Client: Which surface does my nanobody cover on its target, a polymerase beta nucleotidyltransferase domain-containing protein from Campylobacterota?

Target: MRLQRSEIDIIKSTLHEIIDDAKIFLFGSRTDDTKKGGDIDLFVQTRKSITLKDELKILSRMELRGIGRKIDLIIQTPQTPPQKLFETILKEGILL

Starting nanobody: QVQLVETGGGLVQTGGSLRLSCKASGRTDDSAIMGWFRQAPGKERDFVAKIGSSGSSTTYADSVKGRFTISRDNASNMVYLLMNNLKPEDTAVYYCAARSPFTRNTNSPAYYRYWGQGTQVTVSS

Co-folded model of the target and the binder:
């Protein structure tokens, strides 16, 4: 795993402030040692309806609390259509 | 809660035109990137077009460039897809969708959070 413990703690606590039922998965380049730096790819499952303003709050709070890398955030709600990428993330991603 | 409702689908002959409309209701963020996707029977949901919040940043799938035009009217919370020179290959259910502007610039449907119910477009030969 290429996230530090402090980064994991910031991600989990910040997301849970706004999406208290979030299941948070790390996927993409941060699960593969052969890929260099860059974005943190997060997939979040929730039963809650999340606004764009909520998403902005989450991202800005993470940055202010010390996440210096860009975060890409995919949010699946019950209204999100099924996609094969979600199946792959659930199989191969790292639950935080 | 954002709800998206598509209208304007129907049956049209090859070479014809249709204009799809998407009305966003609820608390719509004018910052949202709006897009159109389509799904033919037995196929995956494919990107058609997207438009940025200002209305000036547009992206089209190669298969529709020059034939389709996306536009938006933020005052009325409407997004349009003008489809000209329609072909049988354009037959599909067309979906309006919205995504955050805060994540990577991609045409993947995985990044679109809100979706309409779809409207059928059928192009006869």
């Amino acid at each position: 795993m290429r996230l530090q413990r402090s980064e994991i703690d910031i991600i989990k606590s910040t997301l849970h402030e706004i999406i208290d039922d979030a299941k948070i998965f790390l996927f993409g380049s941060r699960t593969d040692d052969t890929k260099k730096g860059g974005d943190i790819d997060l997939f979040v499952q929730t039963r809650k309806s999340i606004t764009l303003k909520d998403e902005l709050k989450i991202l800005s709070r993470m940055e202010l609390r010390g996440i210096g890398r860009k975060i890409d955030l995919i949010i699946q709600t019950p209204q999100t259509p099924p996609q094969k990428l979600f199946e792959t993330i659930l199989k191969e991603g790292i639950l935080l | 809660q954002v709800q998206l409702v598509e209208t304007g689908g129907g049956l049209v002959q090859t070479g014809g035109s249709l204009r799809l409309s998407c009305k966003a209701s609820g608390r719509t963020d004018d910052s949202a990137i709006m897009g159109w996707f389509r799904q033919a029977p037995g196929k995956e949901r494919d990107f058609v077009a997207k438009i940025g919040s200002s209305g000036s940043s547009t992206t089209y799938a190669d298969s529709v460039k020059g034939r389709f035009t996306i536009s938006r009217d933020n005052a009325s919370n409407m997004v349009y897809l003008l489809m000209n020179n329609l072909k049988p290959e354009d037959t599909a259910v067309y979906y309006c969708a919205a995504r955050s502007p805060f994540t990577r610039n991609t045409n993947s449907p995985a990044y679109y959070r809100y979706w309409g119910q779809g409207t059928q477009v059928t192009v006869s030969s």

Consultant: It lies across a helix bearing target Leu52, Glu55, Leu56 and Leu59, a strand from Asp72 to Ile75, and the stretch from Pro81 to Phe86. Every structure and binding change here is computed, not observed.

Client: Each step mutates the template, meaning the best nanobody so far. Should I expect Phe102Tyr to boost binding?

Consultant: No, expect essentially no change. In CDR3, Phe102 rests against target Leu56 and Leu59, while tyrosine keeps only Leu56. Contacts come and go elsewhere, and the template stays.

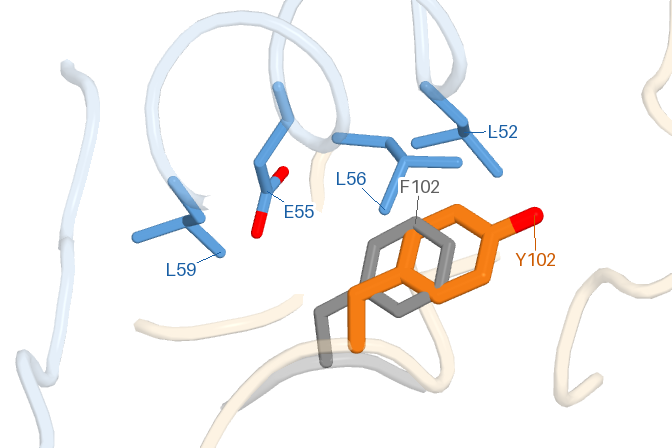
Phe102Tyr, old side chain gray and new orange, with target Leu52, Glu55, Leu56 and Leu59 in blue. Only one of the repeated predictions is pictured each time, with dashes for its possible hydrogen bonds; a bond that most other predictions lack is treated as absent in the text.

Client: True or false: Arg99Thr strengthens binding.

Consultant: False; predicted binding gets far weaker. Binder Arg99 only grazes target Leu52, yet the variant cannot be placed reliably. The contacts don't explain this; perhaps arginine supports CDR3's shape.

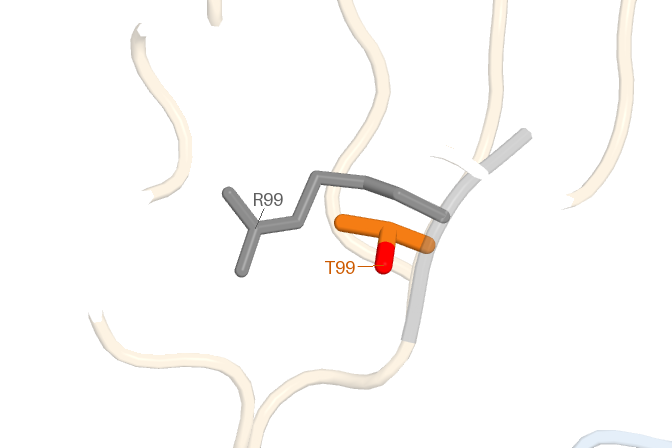
Arg99Thr, with no target residue near enough to draw.

Client: What is the expected affinity change for Phe102Tyr, Thr106Ser and Ala110Leu together?

Consultant: An increase, and all three enter the template. Binder Leu110 keeps alanine's contacts with target Gln83 and Phe86 and adds Ile74 and Leu85, plausibly filling a hydrophobic patch. Binder Tyr102 adds target Glu55, while position 106 makes no lasting contact either way. No mutation earns sole credit.

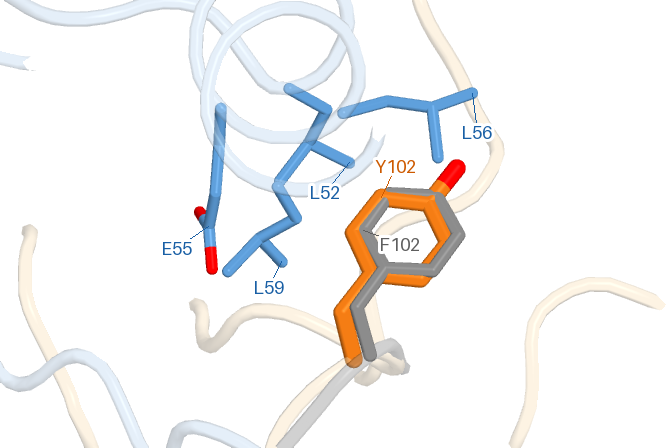
Phe102Tyr beside target Leu52, Glu55, Leu56 and Leu59.

Client: Should I expect Arg113Lys to boost binding?

Consultant: No, expect a steep decline. Binder Arg113 forms a salt bridge with target Glu55, touches Ile75 and Thr77, and makes a backbone hydrogen bond to Thr80. Lysine yields no dependable pose, suggesting that charge alone is insufficient.

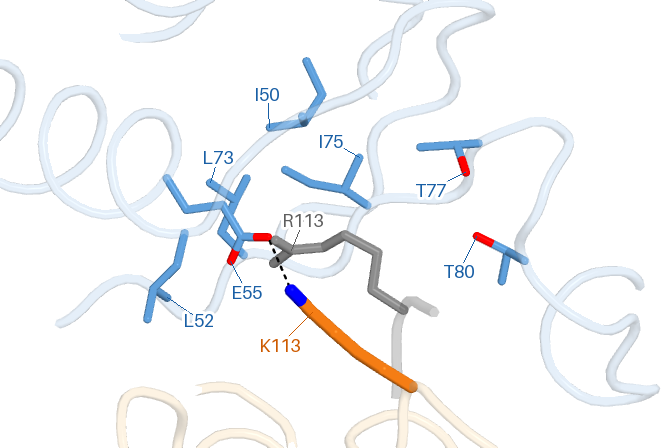
Arg113Lys among target Glu55, Ile75, Thr77 and Thr80.

Client: True or false: Ser31Gln with Ser56Gly strengthens binding.

Consultant: True, predicted binding improves, and both are kept. The contacts offer no reason: before and after, binder position 31 in CDR1 just brushes target Leu52, and binder position 56 in CDR2 has no stable partner.

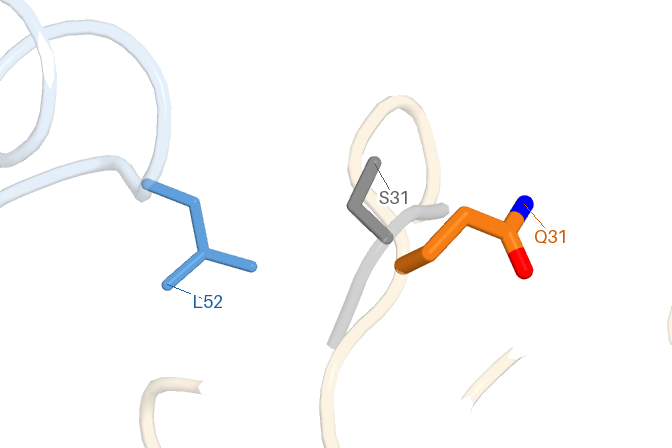
Ser31Gln near target Leu52.

Client: What affinity change is expected for Tyr114Trp?

Consultant: An increase, so this becomes the template. Binder Tyr114 hydrogen-bonds to the target's Ile50 backbone and touches its Gln79. Tryptophan instead lies against target Leu52, while binder Arg113 takes up the Ile50 bond. The broader ring probably suits that hydrophobic leucine.

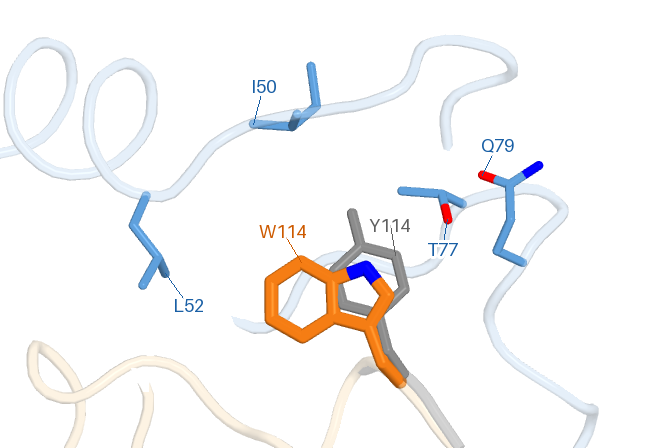
Tyr114Trp with target Ile50, Leu52 and Gln79.

Client: Should I expect a boost from Tyr102Asp plus Tyr111Met?

Consultant: No, expect a large decline, with no trustworthy pose. Binder Tyr102 covers target Leu52, Glu55, Leu56 and Leu59, and binder Tyr111 meets target Ile74. Aspartate seems ill suited to leucines and a like charge, but either mutation could be responsible.

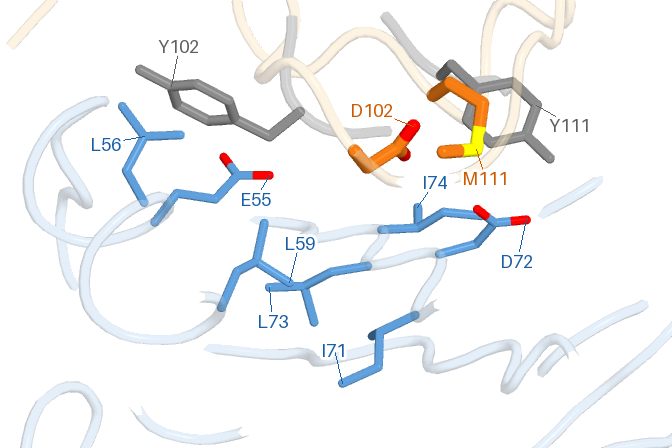
Tyr102Asp and Tyr111Met with target Glu55, Leu56, Leu59 and Ile74.

Client: True or false: Leu110Ala with Trp114Tyr strengthens binding.

Consultant: False; modelled binding gets much weaker, and the nanobody shifts. Binder Leu110 reaches target Phe27, Ile74, Leu85, Phe86 and Ile89; of these, alanine retains Ile74 and Phe86. Binder Tyr114 still touches target Leu52. Lost hydrophobic packing may matter, though this step also undoes the favorable tryptophan.

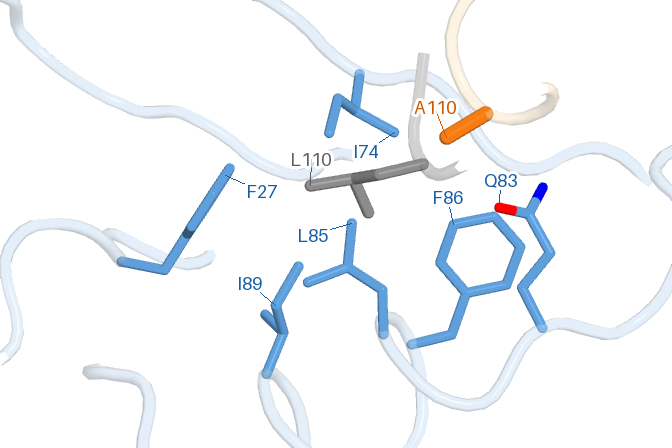
Leu110Ala facing target Phe27, Ile74, Leu85, Phe86 and Ile89.

Client: What is the expected affinity change for Thr103Phe, Arg113Asp and Trp114Met?

Consultant: A large decrease, leaving the placement uncertain. In the template, binder Thr103 touches target Asp72 and Leu73, and binder Trp114 covers target Leu52. Replacing Arg113 with aspartate could turn attraction to target Glu55 into repulsion, although its effect isn't isolated.

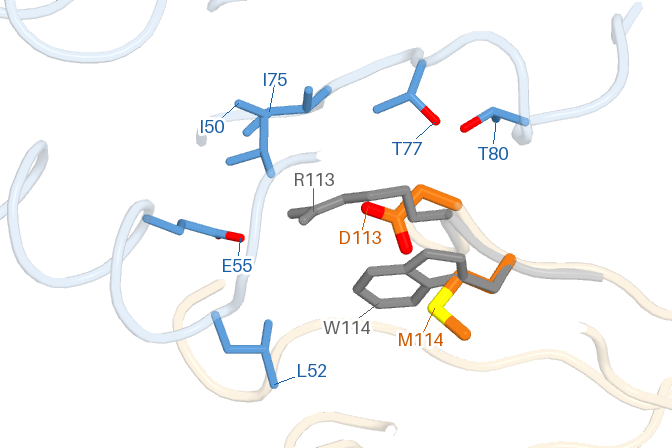
Arg113Asp and Trp114Met laid onto the earlier pose, with target Ile50, Leu52 and Glu55.

Client: Should I expect Ser100Ile to boost binding?

Consultant: No, expect a sharp decline. Binder Ser100 hydrogen-bonds to target Glu55, and the variant finds no convincing fit. Isoleucine lacks the hydroxyl and adds branched bulk; either could be the cause.

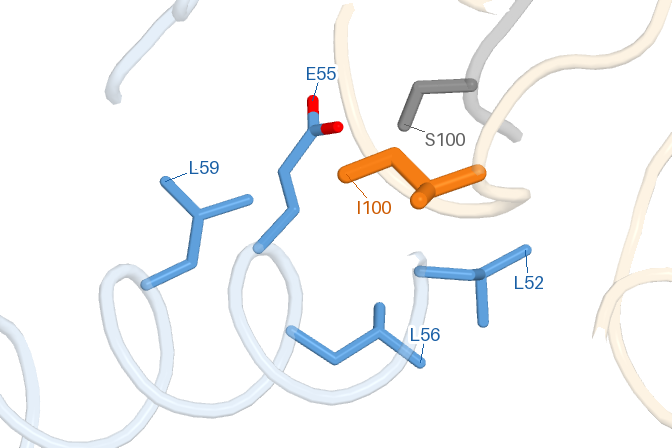
Ser100Ile beside target Leu52, Glu55, Leu56 and Leu59.

Client: True or false: Arg113Ala strengthens binding.

Consultant: False; computed binding gets far weaker, without a reliable pose. Alanine cannot supply arginine's salt bridge to target Glu55 or its side-chain hydrogen bond to the target's Ile50 backbone, which likely explains the loss.

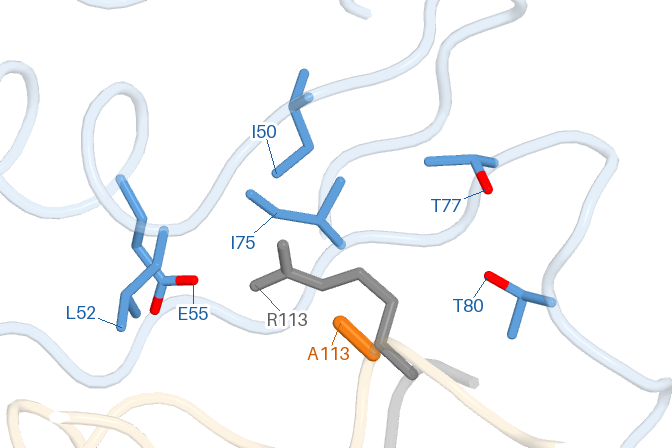
Arg113Ala with target Ile50, Glu55, Ile75 and Thr80.

Client: What affinity change is expected for Arg113Lys on the current template?

Consultant: A large decrease. Lysine keeps the salt bridge to target Glu55 but loses Ile50, Ile75 and Thr80. Arginine's longer reach and flat, hydrogen-bonding tip apparently tie these neighbors together as lysine cannot.

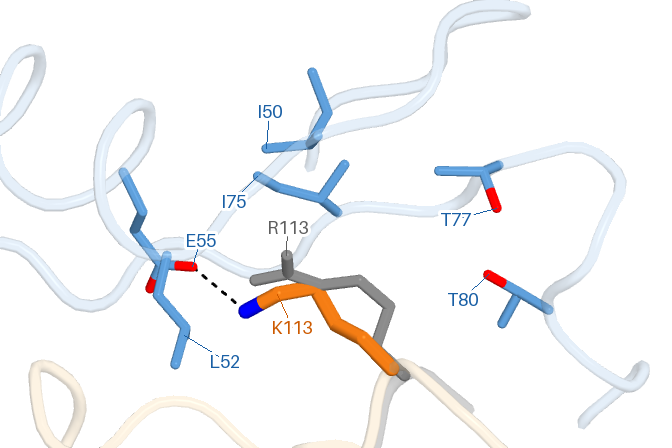
Arg113Lys with target Ile50, Glu55, Ile75 and Thr80.

Client: Should I expect Ser100Tyr with Arg104Tyr to boost binding?

Consultant: No, expect a severe decline and no settled pose. Binder Arg104 forms salt bridges with target Asp39, Asp41 and Asp72, which neutral tyrosine cannot replace. A ring in place of Ser100 may also crowd target Glu55, so the blame is unresolved.

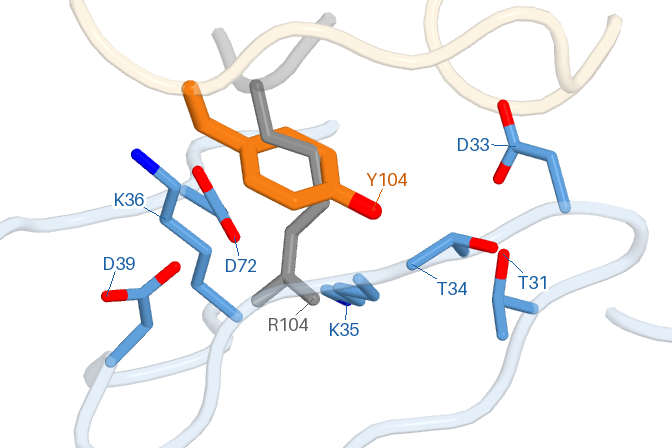
Arg104Tyr near target Lys36, Asp39 and Asp72.

Client: True or false: Asp29Glu, Pro109Leu and Leu110Arg together strengthen binding.

Consultant: False; predicted binding gets weaker. Binder Glu29 adds contact with target Thr51 and a hydrogen bond to Leu52's backbone, and binder Leu109 adds packing against target Gln83. But binder Arg110 loses target Phe27, Phe86 and Ile89. A charge in that greasy patch may outweigh the gains.

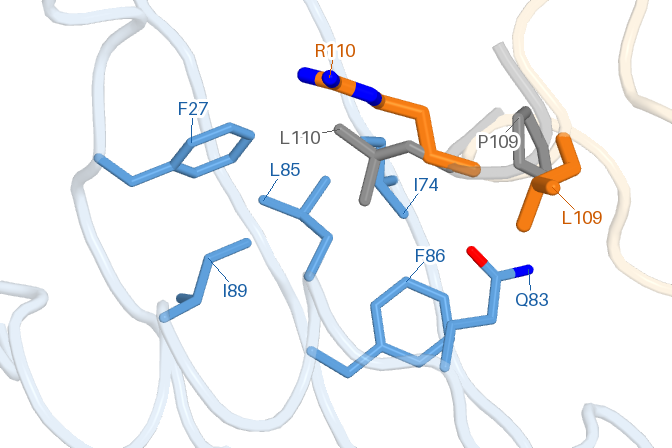
Leu110Arg and Pro109Leu with target Phe27, Gln83, Phe86 and Ile89.

Client: What is the expected affinity change for Ser100Ala, Tyr102Leu and Leu110Ser?

Consultant: A large decrease, with no credible placement. This step removes the hydroxyl bonded to target Glu55, the ring lying along the target helix, and the leucine against target Phe86 and its neighbors. Any of these losses could contribute.

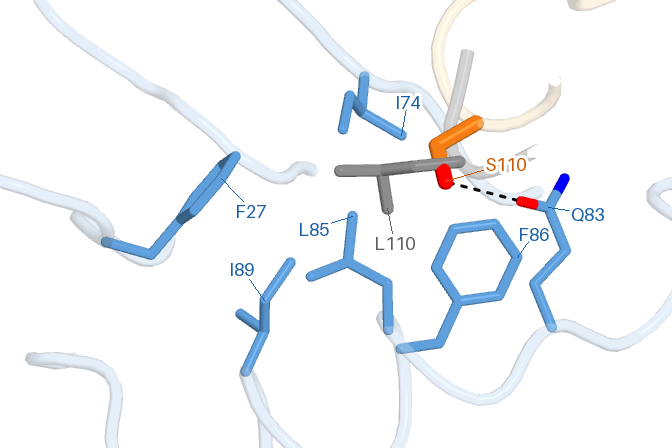
Leu110Ser facing target Phe27, Ile74, Leu85, Phe86 and Ile89.

Client: Should I expect Ala32Met plus Ser100Glu to boost binding?

Consultant: No, expect a major decline, with the pose in doubt. Glutamate puts negative charge where serine bonds to target Glu55, so repulsion is plausible. Binder Ala32 scarcely meets target Leu52, but the larger methionine might interfere too.

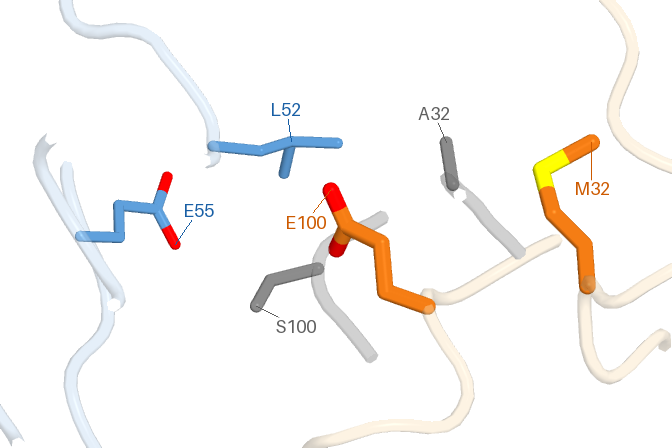
Ser100Glu and Ala32Met beside target Leu52 and Glu55.

Client: Which design comes out best overall?

Consultant: The template carrying Ser31Gln, Ser56Gly, Phe102Tyr, Thr106Ser, Ala110Leu and Tyr114Trp. It is predicted to bind far better than the start, with a confidently modelled interface.

Final nanobody: QVQLVETGGGLVQTGGSLRLSCKASGRTDDQAIMGWFRQAPGKERDFVAKIGSSGGSTTYADSVKGRFTISRDNASNMVYLLMNNLKPEDTAVYYCAARSPYTRNSNSPLYYRWWGQGTQVTVSS

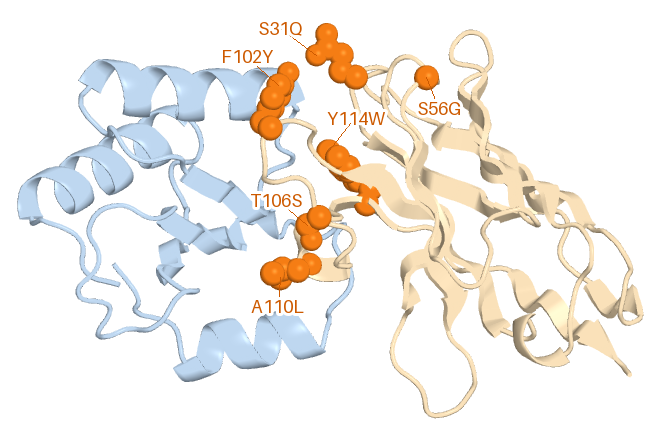
The final complex, target pale blue and binder pale orange, with side chains that differ from the start as orange spheres.

Client: What does this target want from a binder?

Consultant: The predictions favor a CDR3 that matches acidic sites with arginine and covers the hydrophobic patches nearby. Binder Arg113 links target Glu55 to the Ile50 backbone, while small, polar binder Ser100 also engages that glutamate. Single mutations support keeping both, along with binder Arg99 despite its minimal contact, and favor binder Trp114 over tyrosine against target Leu52.

Combined mutations suggest, less firmly, keeping binder Arg104 at the target's aspartate cluster, an aromatic ring at binder position 102 along the helix leucines, and binder Leu110 in the patch around target Phe86.

The predictions argue against replacing binder Arg113, even with lysine, and probably against acids near target Glu55, bulk at binder position 100, and small or charged side chains at binder position 110.